Minibinder design against an ArsR family transcriptional regulator from Bacillales

Target sequence: MSQAAQKVDVFQAIADPTRRDVLHLLSERNQSIAEISSHFKISRTAVVKHLNVLTEAGLVRGEKNGREKIYYLQFEPLKELKDWLAYYEQFWYNKLTKLKFVAENE

Starting binder: SKARELVEEIKEEIREVFKKEFGEKAKTKEEKLLKLELYRYIYFRASKKGRGGVFDELKKFIREEMDELEEEIKQ

All structures and binding effects here are model predictions, and experiments might show something different.

Round 1. With A3S, E31D and L38R, predicted binding is greatly reduced. The model cannot place the mutant reliably, so there are no new contacts to inspect. In the starting design, A3 rests against target A103, E31 hydrogen-bonds to target S2, and L38 lies against target W84 and Y88. Putting a charge into that aromatic patch is a plausible cause, though any of the mutations could contribute.

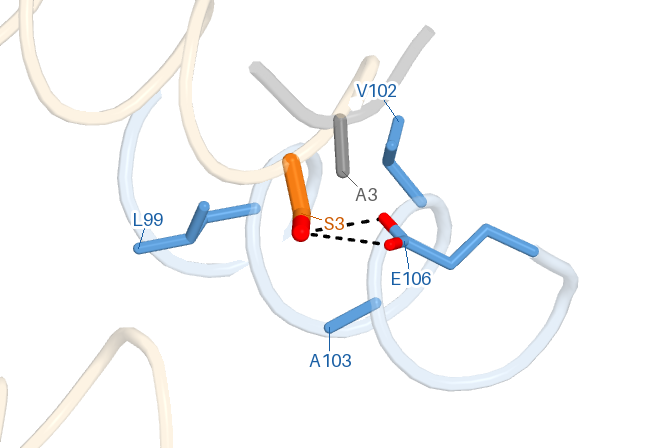
A3S near target L99, V102, A103 and E106, with the old side chain gray, the new one orange and target residues blue. Each close-up shows one of several predicted models, with close polar atoms joined by dashes; the discussion ignores those that don't recur across predictions.

Round 2. A3E, Y39W and Y41F are expected to hurt badly, and again no dependable complex emerges. A3E puts an acid near target E106, Y39W enlarges a residue that only grazes target Y88, and Y41F removes the hydroxyl from a ring lying against target Y88 and E89. Charge repulsion at position 3 is one possible explanation.

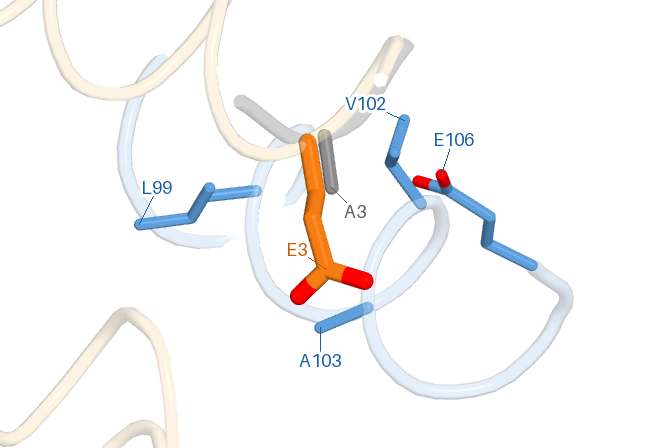
A3E beside target L99, V102, A103 and E106.

Round 3. Predicted affinity rises with I14M, L34F and Y43F. In the binder's second helix, F34 keeps the leucine's contacts with target V8 and F11 and also reaches target K7, so a broad ring may cover this surface better. M14 meets target W92 as the isoleucine does, and position 43 has no lasting target contact with either residue. The three mutations share the credit, and all enter the reference, the best design so far.

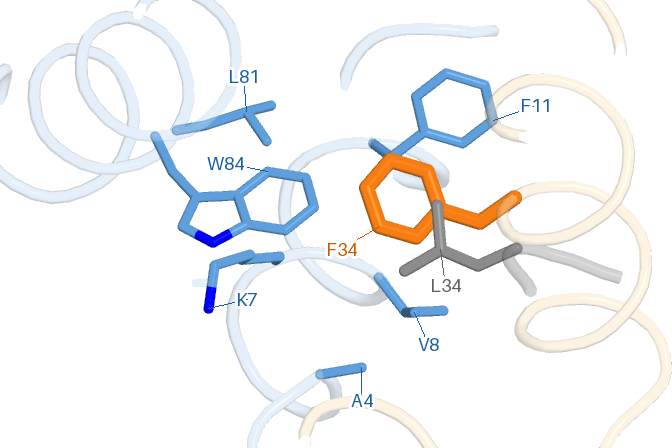
L34F among target A4, K7, V8, F11, L81 and W84.

Round 4. V17I and K20E improve predicted binding. In the first helix, I17 retains the valine's contacts with target F91 and W92 and extends to Y88, suggesting that the extra carbon fills space among these rings. E20 only brushes target Q3, which the lysine rests against. Elsewhere, binder E9 gains a salt bridge to target K95 and binder I10 reaches target W92. Both mutations are carried forward.

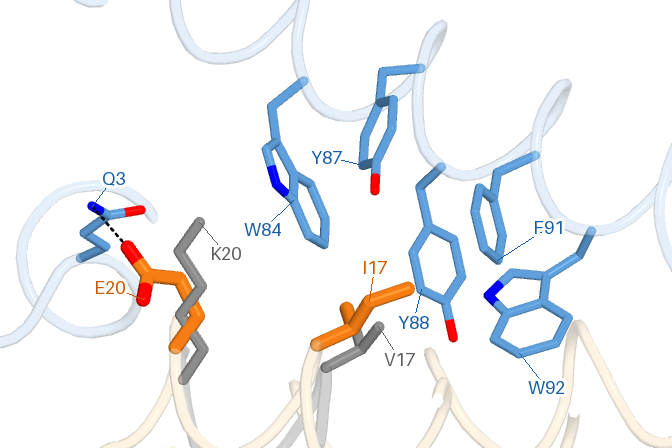
V17I and K20E with target Q3, W84, Y87, Y88, F91 and W92.

Round 5. For K2R, I62V and M66L, predicted affinity falls. R2 keeps the backbone hydrogen bond to target E106, while in the third helix V62 just grazes target W92 and L66 makes no stable target contact. The binder settles differently, and its E9 and E13 lose contacts with target K95, as does I10 with target L99. These losses may matter more than the small local changes. The reference stands.

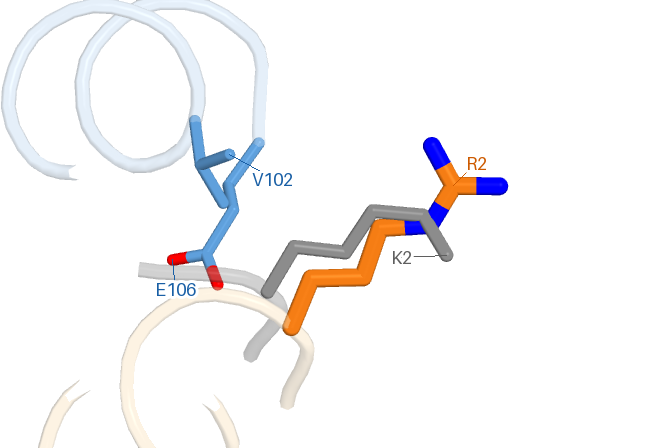
K2R near target V102 and E106, with the old binder overlaid on the new pose.

Round 6. T28S and A46R are expected to hurt considerably. Loop position 28 has no persistent target contact before or after. In the second helix, R46 trades the alanine's nonpolar contact with target L96 for a salt bridge to target E89. Binder I10 loses target W92 and L99, and binder E9 loses its bridge to target K95. The new charge pair apparently does not compensate, and the reference is kept.

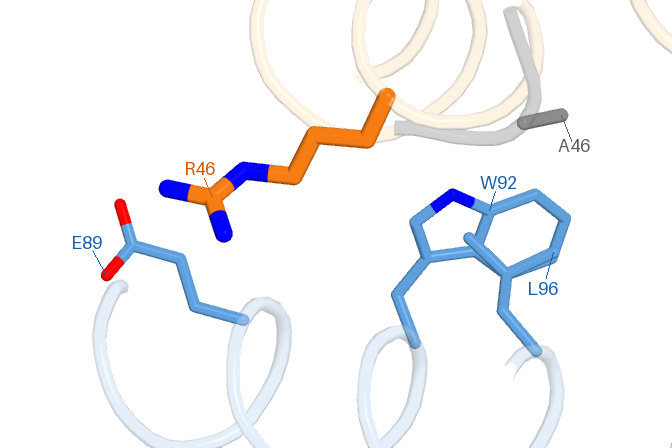
A46R with target E89, W92 and L96, the old binder superimposed on the new pose.

Round 7. With A3L, E21W and F22M, predicted binding is sharply reduced. L3 adds contacts with target L99 and V102. W21 lies against target W84 and Y88 but gives up the glutamate's salt bridge to target K7 and backbone hydrogen bond to target A4, and M22 loses the phenylalanine's contact with A4. The binder moves, bringing its E30 and E31 near target D16 and D9. Lost anchoring and neighboring like charges may outweigh the added nonpolar contact.

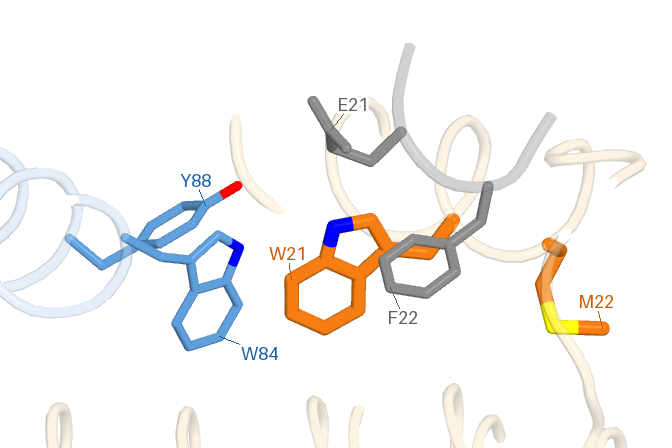
E21W and F22M near target W84 and Y88, with the old binder overlaid on the new pose.

Round 8. Predicted affinity falls steeply with L6W, E21K and Y41F. W6 keeps target K98 and L99 and hydrogen-bonds to the backbone of target K95, but leaves V102. K21 rests on target F11 and W84 and, being positive, cannot pair with target K7. F41 keeps the tyrosine's contacts. As in round 7, position 21 loses its links to the target's N-terminal segment, which may be part of the cost.

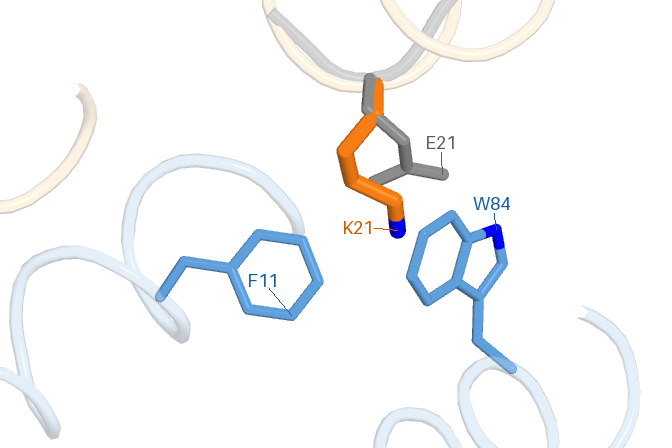
E21K beside target F11 and W84, the old binder superimposed on the new pose.

Round 9. K2R together with A46R greatly reduces predicted binding. R2 keeps the backbone hydrogen bond to target E106 and also leans against that residue. R46 gives up target L96, this time for target W92. Binder S1 loses its hydrogen bond to target E106, and binder E9 and E13 lose contacts with target K95. A looser hold by the first helix is a possible reason.

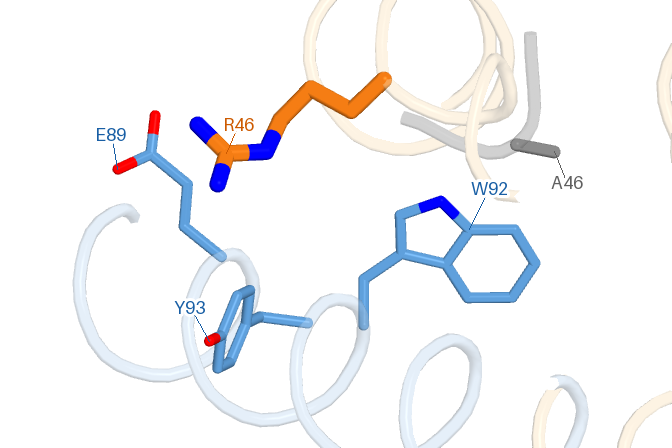
A46R with target E89, W92 and Y93, the old binder overlaid on the new pose.

Round 10. E21N, L38I and I42V are expected to hurt substantially. N21 hydrogen-bonds to target W84 but no longer engages target Q3, A4 or K7. I38 stays on target W84 and V42 on target W92, yet both lose target Y88, as does binder F18. Uncovering that tyrosine probably contributes, although the mutation at 21 prevents a clean assignment.

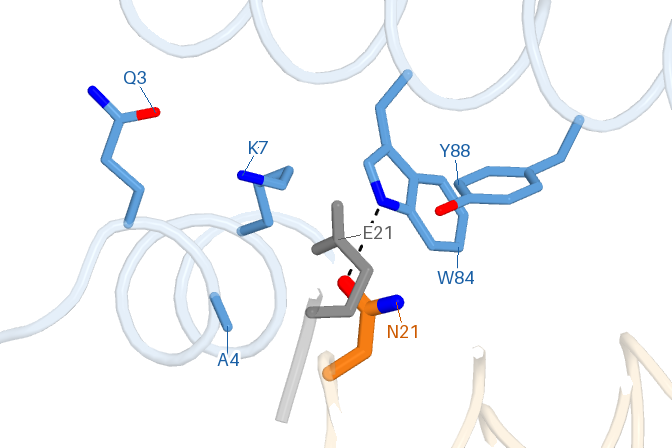
E21N among target Q3, A4, K7, W84 and Y88.

Round 11. With K2Y, M14Y and Y41E, predicted affinity falls a long way. Y2 adds a contact with target V102, and Y14 meets target W92 as the methionine does. E41 loses the tyrosine's contacts with target Y88 and E89, and an acid is likely a poor partner for either. Binder R45 gains a salt bridge to target E89, but that does not rescue the design.

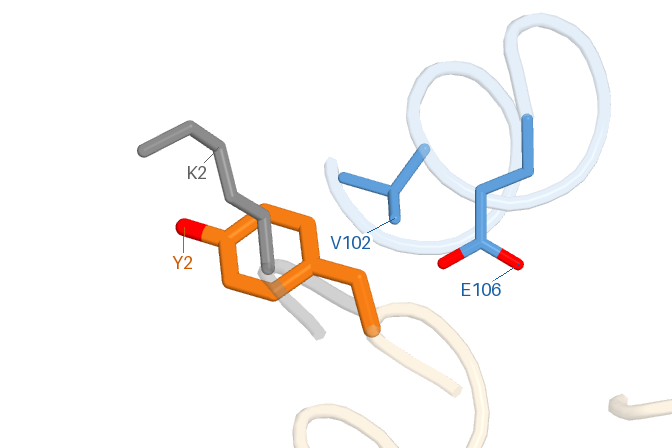
K2Y beside target V102 and E106.

Round 12. Under F44D and A46R, predicted binding is strongly reduced. R46 again moves from target L96 to W92, while binder E9 and E13 lose contacts with target K95. Neither residue at position 44 holds a target contact, so the interface says little about that mutation. Swapping a ring for aspartate, which forms helices poorly, could unsettle the binder itself.

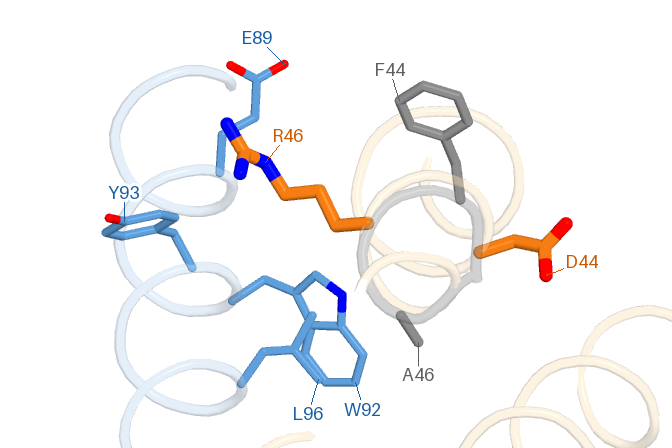
A46R and F44D with target E89, W92, Y93 and L96, the old binder superimposed on the new pose.

Round 13. With T28S, A46R and M66L, predicted binding is improved, and all three join the reference. The binder sits in a new position. Its S28 and E30 hydrogen-bond to target Q12, and its K27 forms a salt bridge with target D9. R46 lies against target W92 instead of L96, and binder M14 reaches target F91. The bridge from binder E9 to target K95 is lost here too, so it appears dispensable.

Only M66L separates this design from that of round 6, yet L66 has no lasting target contact and does not bring a gain in the combination of round 5. It may act through the binder's own packing, in a way that depends on the other mutations.

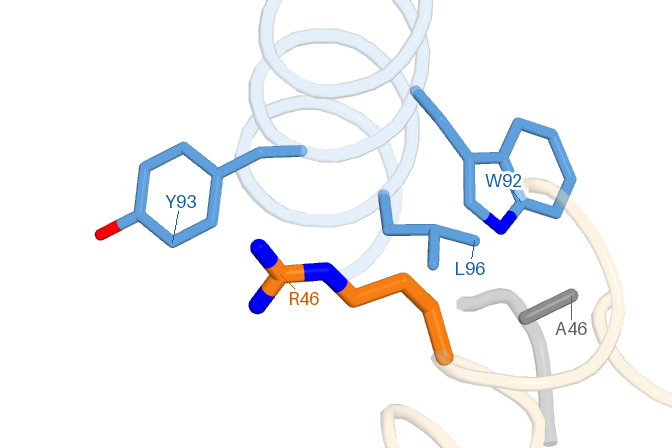
A46R with target W92, Y93 and L96, the old binder overlaid on the new pose.

Round 14. S28N and E30K lower predicted affinity. K30 turns an unfavorable pairing with target D16 into a salt bridge, but gives up the glutamate's hydrogen bonds to target Q12 and the D16 backbone. N28 only skims target Q12, and binder K27 loses its bridge to target D9. The polar network seems to be worth more than the corrected charge, and the reference stays.

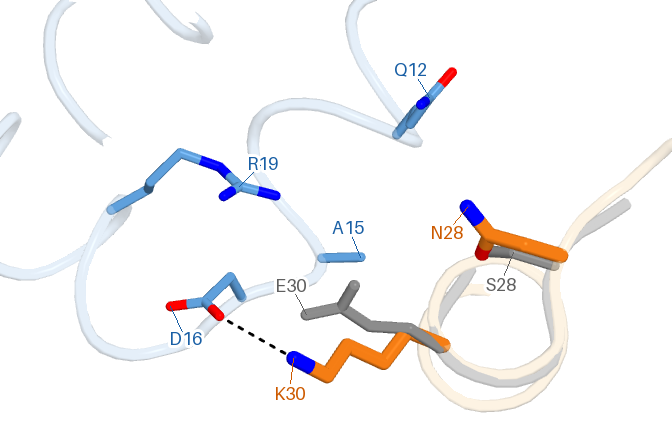
E30K and S28N near target Q12, A15, D16 and R19.

Round 15. M14R, E30S and K35M are expected to hurt heavily. R14 leaves target F91 for W92, bringing a charge to an aromatic surface, while M35 keeps the lysine's contacts with target F11 and W84. S30 only grazes target A15 and loses the glutamate's hydrogen bonds. The bridge from binder K27 to target D9 breaks again, supporting the idea that this polar cluster matters.

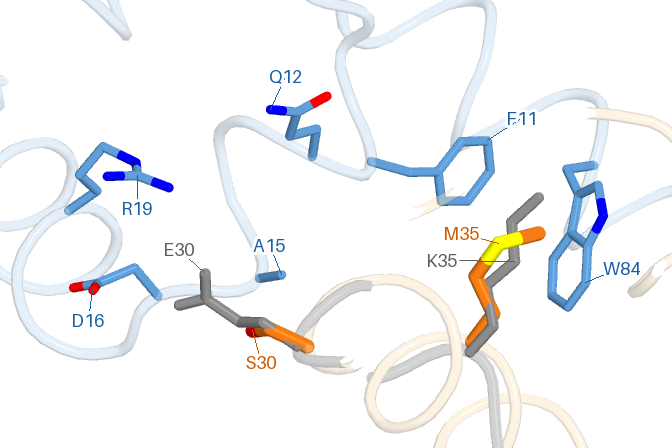
E30S and K35M with target F11, Q12, A15, D16, R19 and W84.

Round 16. Predicted binding is greatly reduced by L6A, R15D and F43Y, and the model finds no reliable placement. In the reference, L6 sits against target K98, L99 and V102, a patch that alanine is probably too short to cover. F43 now lies against target F91 and W92, where a restored hydroxyl may fit poorly. R15 has no stable target contact, and the three effects cannot be separated.

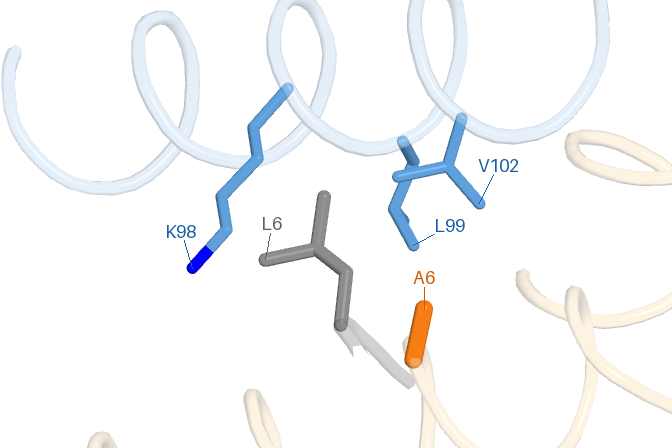
L6A beside target K98, L99 and V102.

The best design overall is that of round 13, carrying I14M, V17I, K20E, T28S, L34F, Y43F, A46R and M66L. Its interface is modelled with confidence, and its predicted binding is much improved over the start.

Final binder: SKARELVEEIKEEMREIFKEEFGEKAKSKEEKLFKLELYRYIFFRRSKKGRGGVFDELKKFIREELDELEEEIKQ

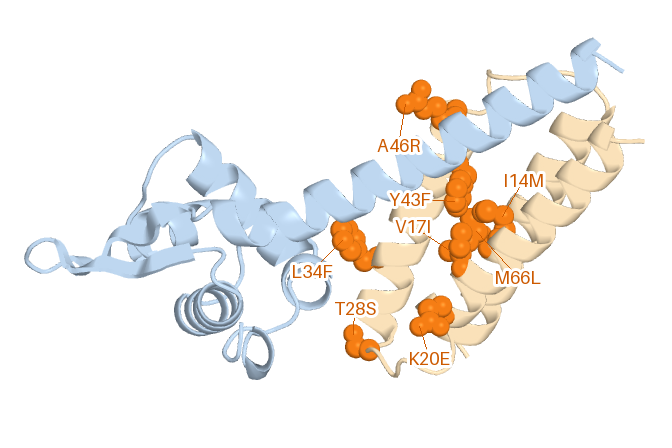
The whole final complex, with the target pale blue, the binder pale orange and side chains that differ from the start as orange spheres.

The predictions favor a binder that covers the target's long hydrophobic surface from W84 to A103. At one end, small A3 faces target A103, while L6, V7, V54 and F55 gather around target L99. In the middle, M14, I17, Y39, I42 and F43 supply nonpolar surface for target W84, Y88, F91 and W92, with binder L58 and I62 also meeting W92. Binder L38 spans target F11 and W84, and the ring of F34 covers target F11, I14 and A15.

Polar residues are favored along the edges: binder E13 for target K95, binder K27 for target D9, and binder S28 and E30 as hydrogen-bond partners for target Q12. Arginine at binder position 46 is favored only in the design that also has S28 and L66.

Since mutations come in groups, the cautions are tentative. The predictions argue against enlarging A3, resizing L6, replacing E21 or E30, and placing charges at binder positions 14, 38 or 41. They also disfavor gaining a salt bridge at the expense of an existing hydrogen-bond network.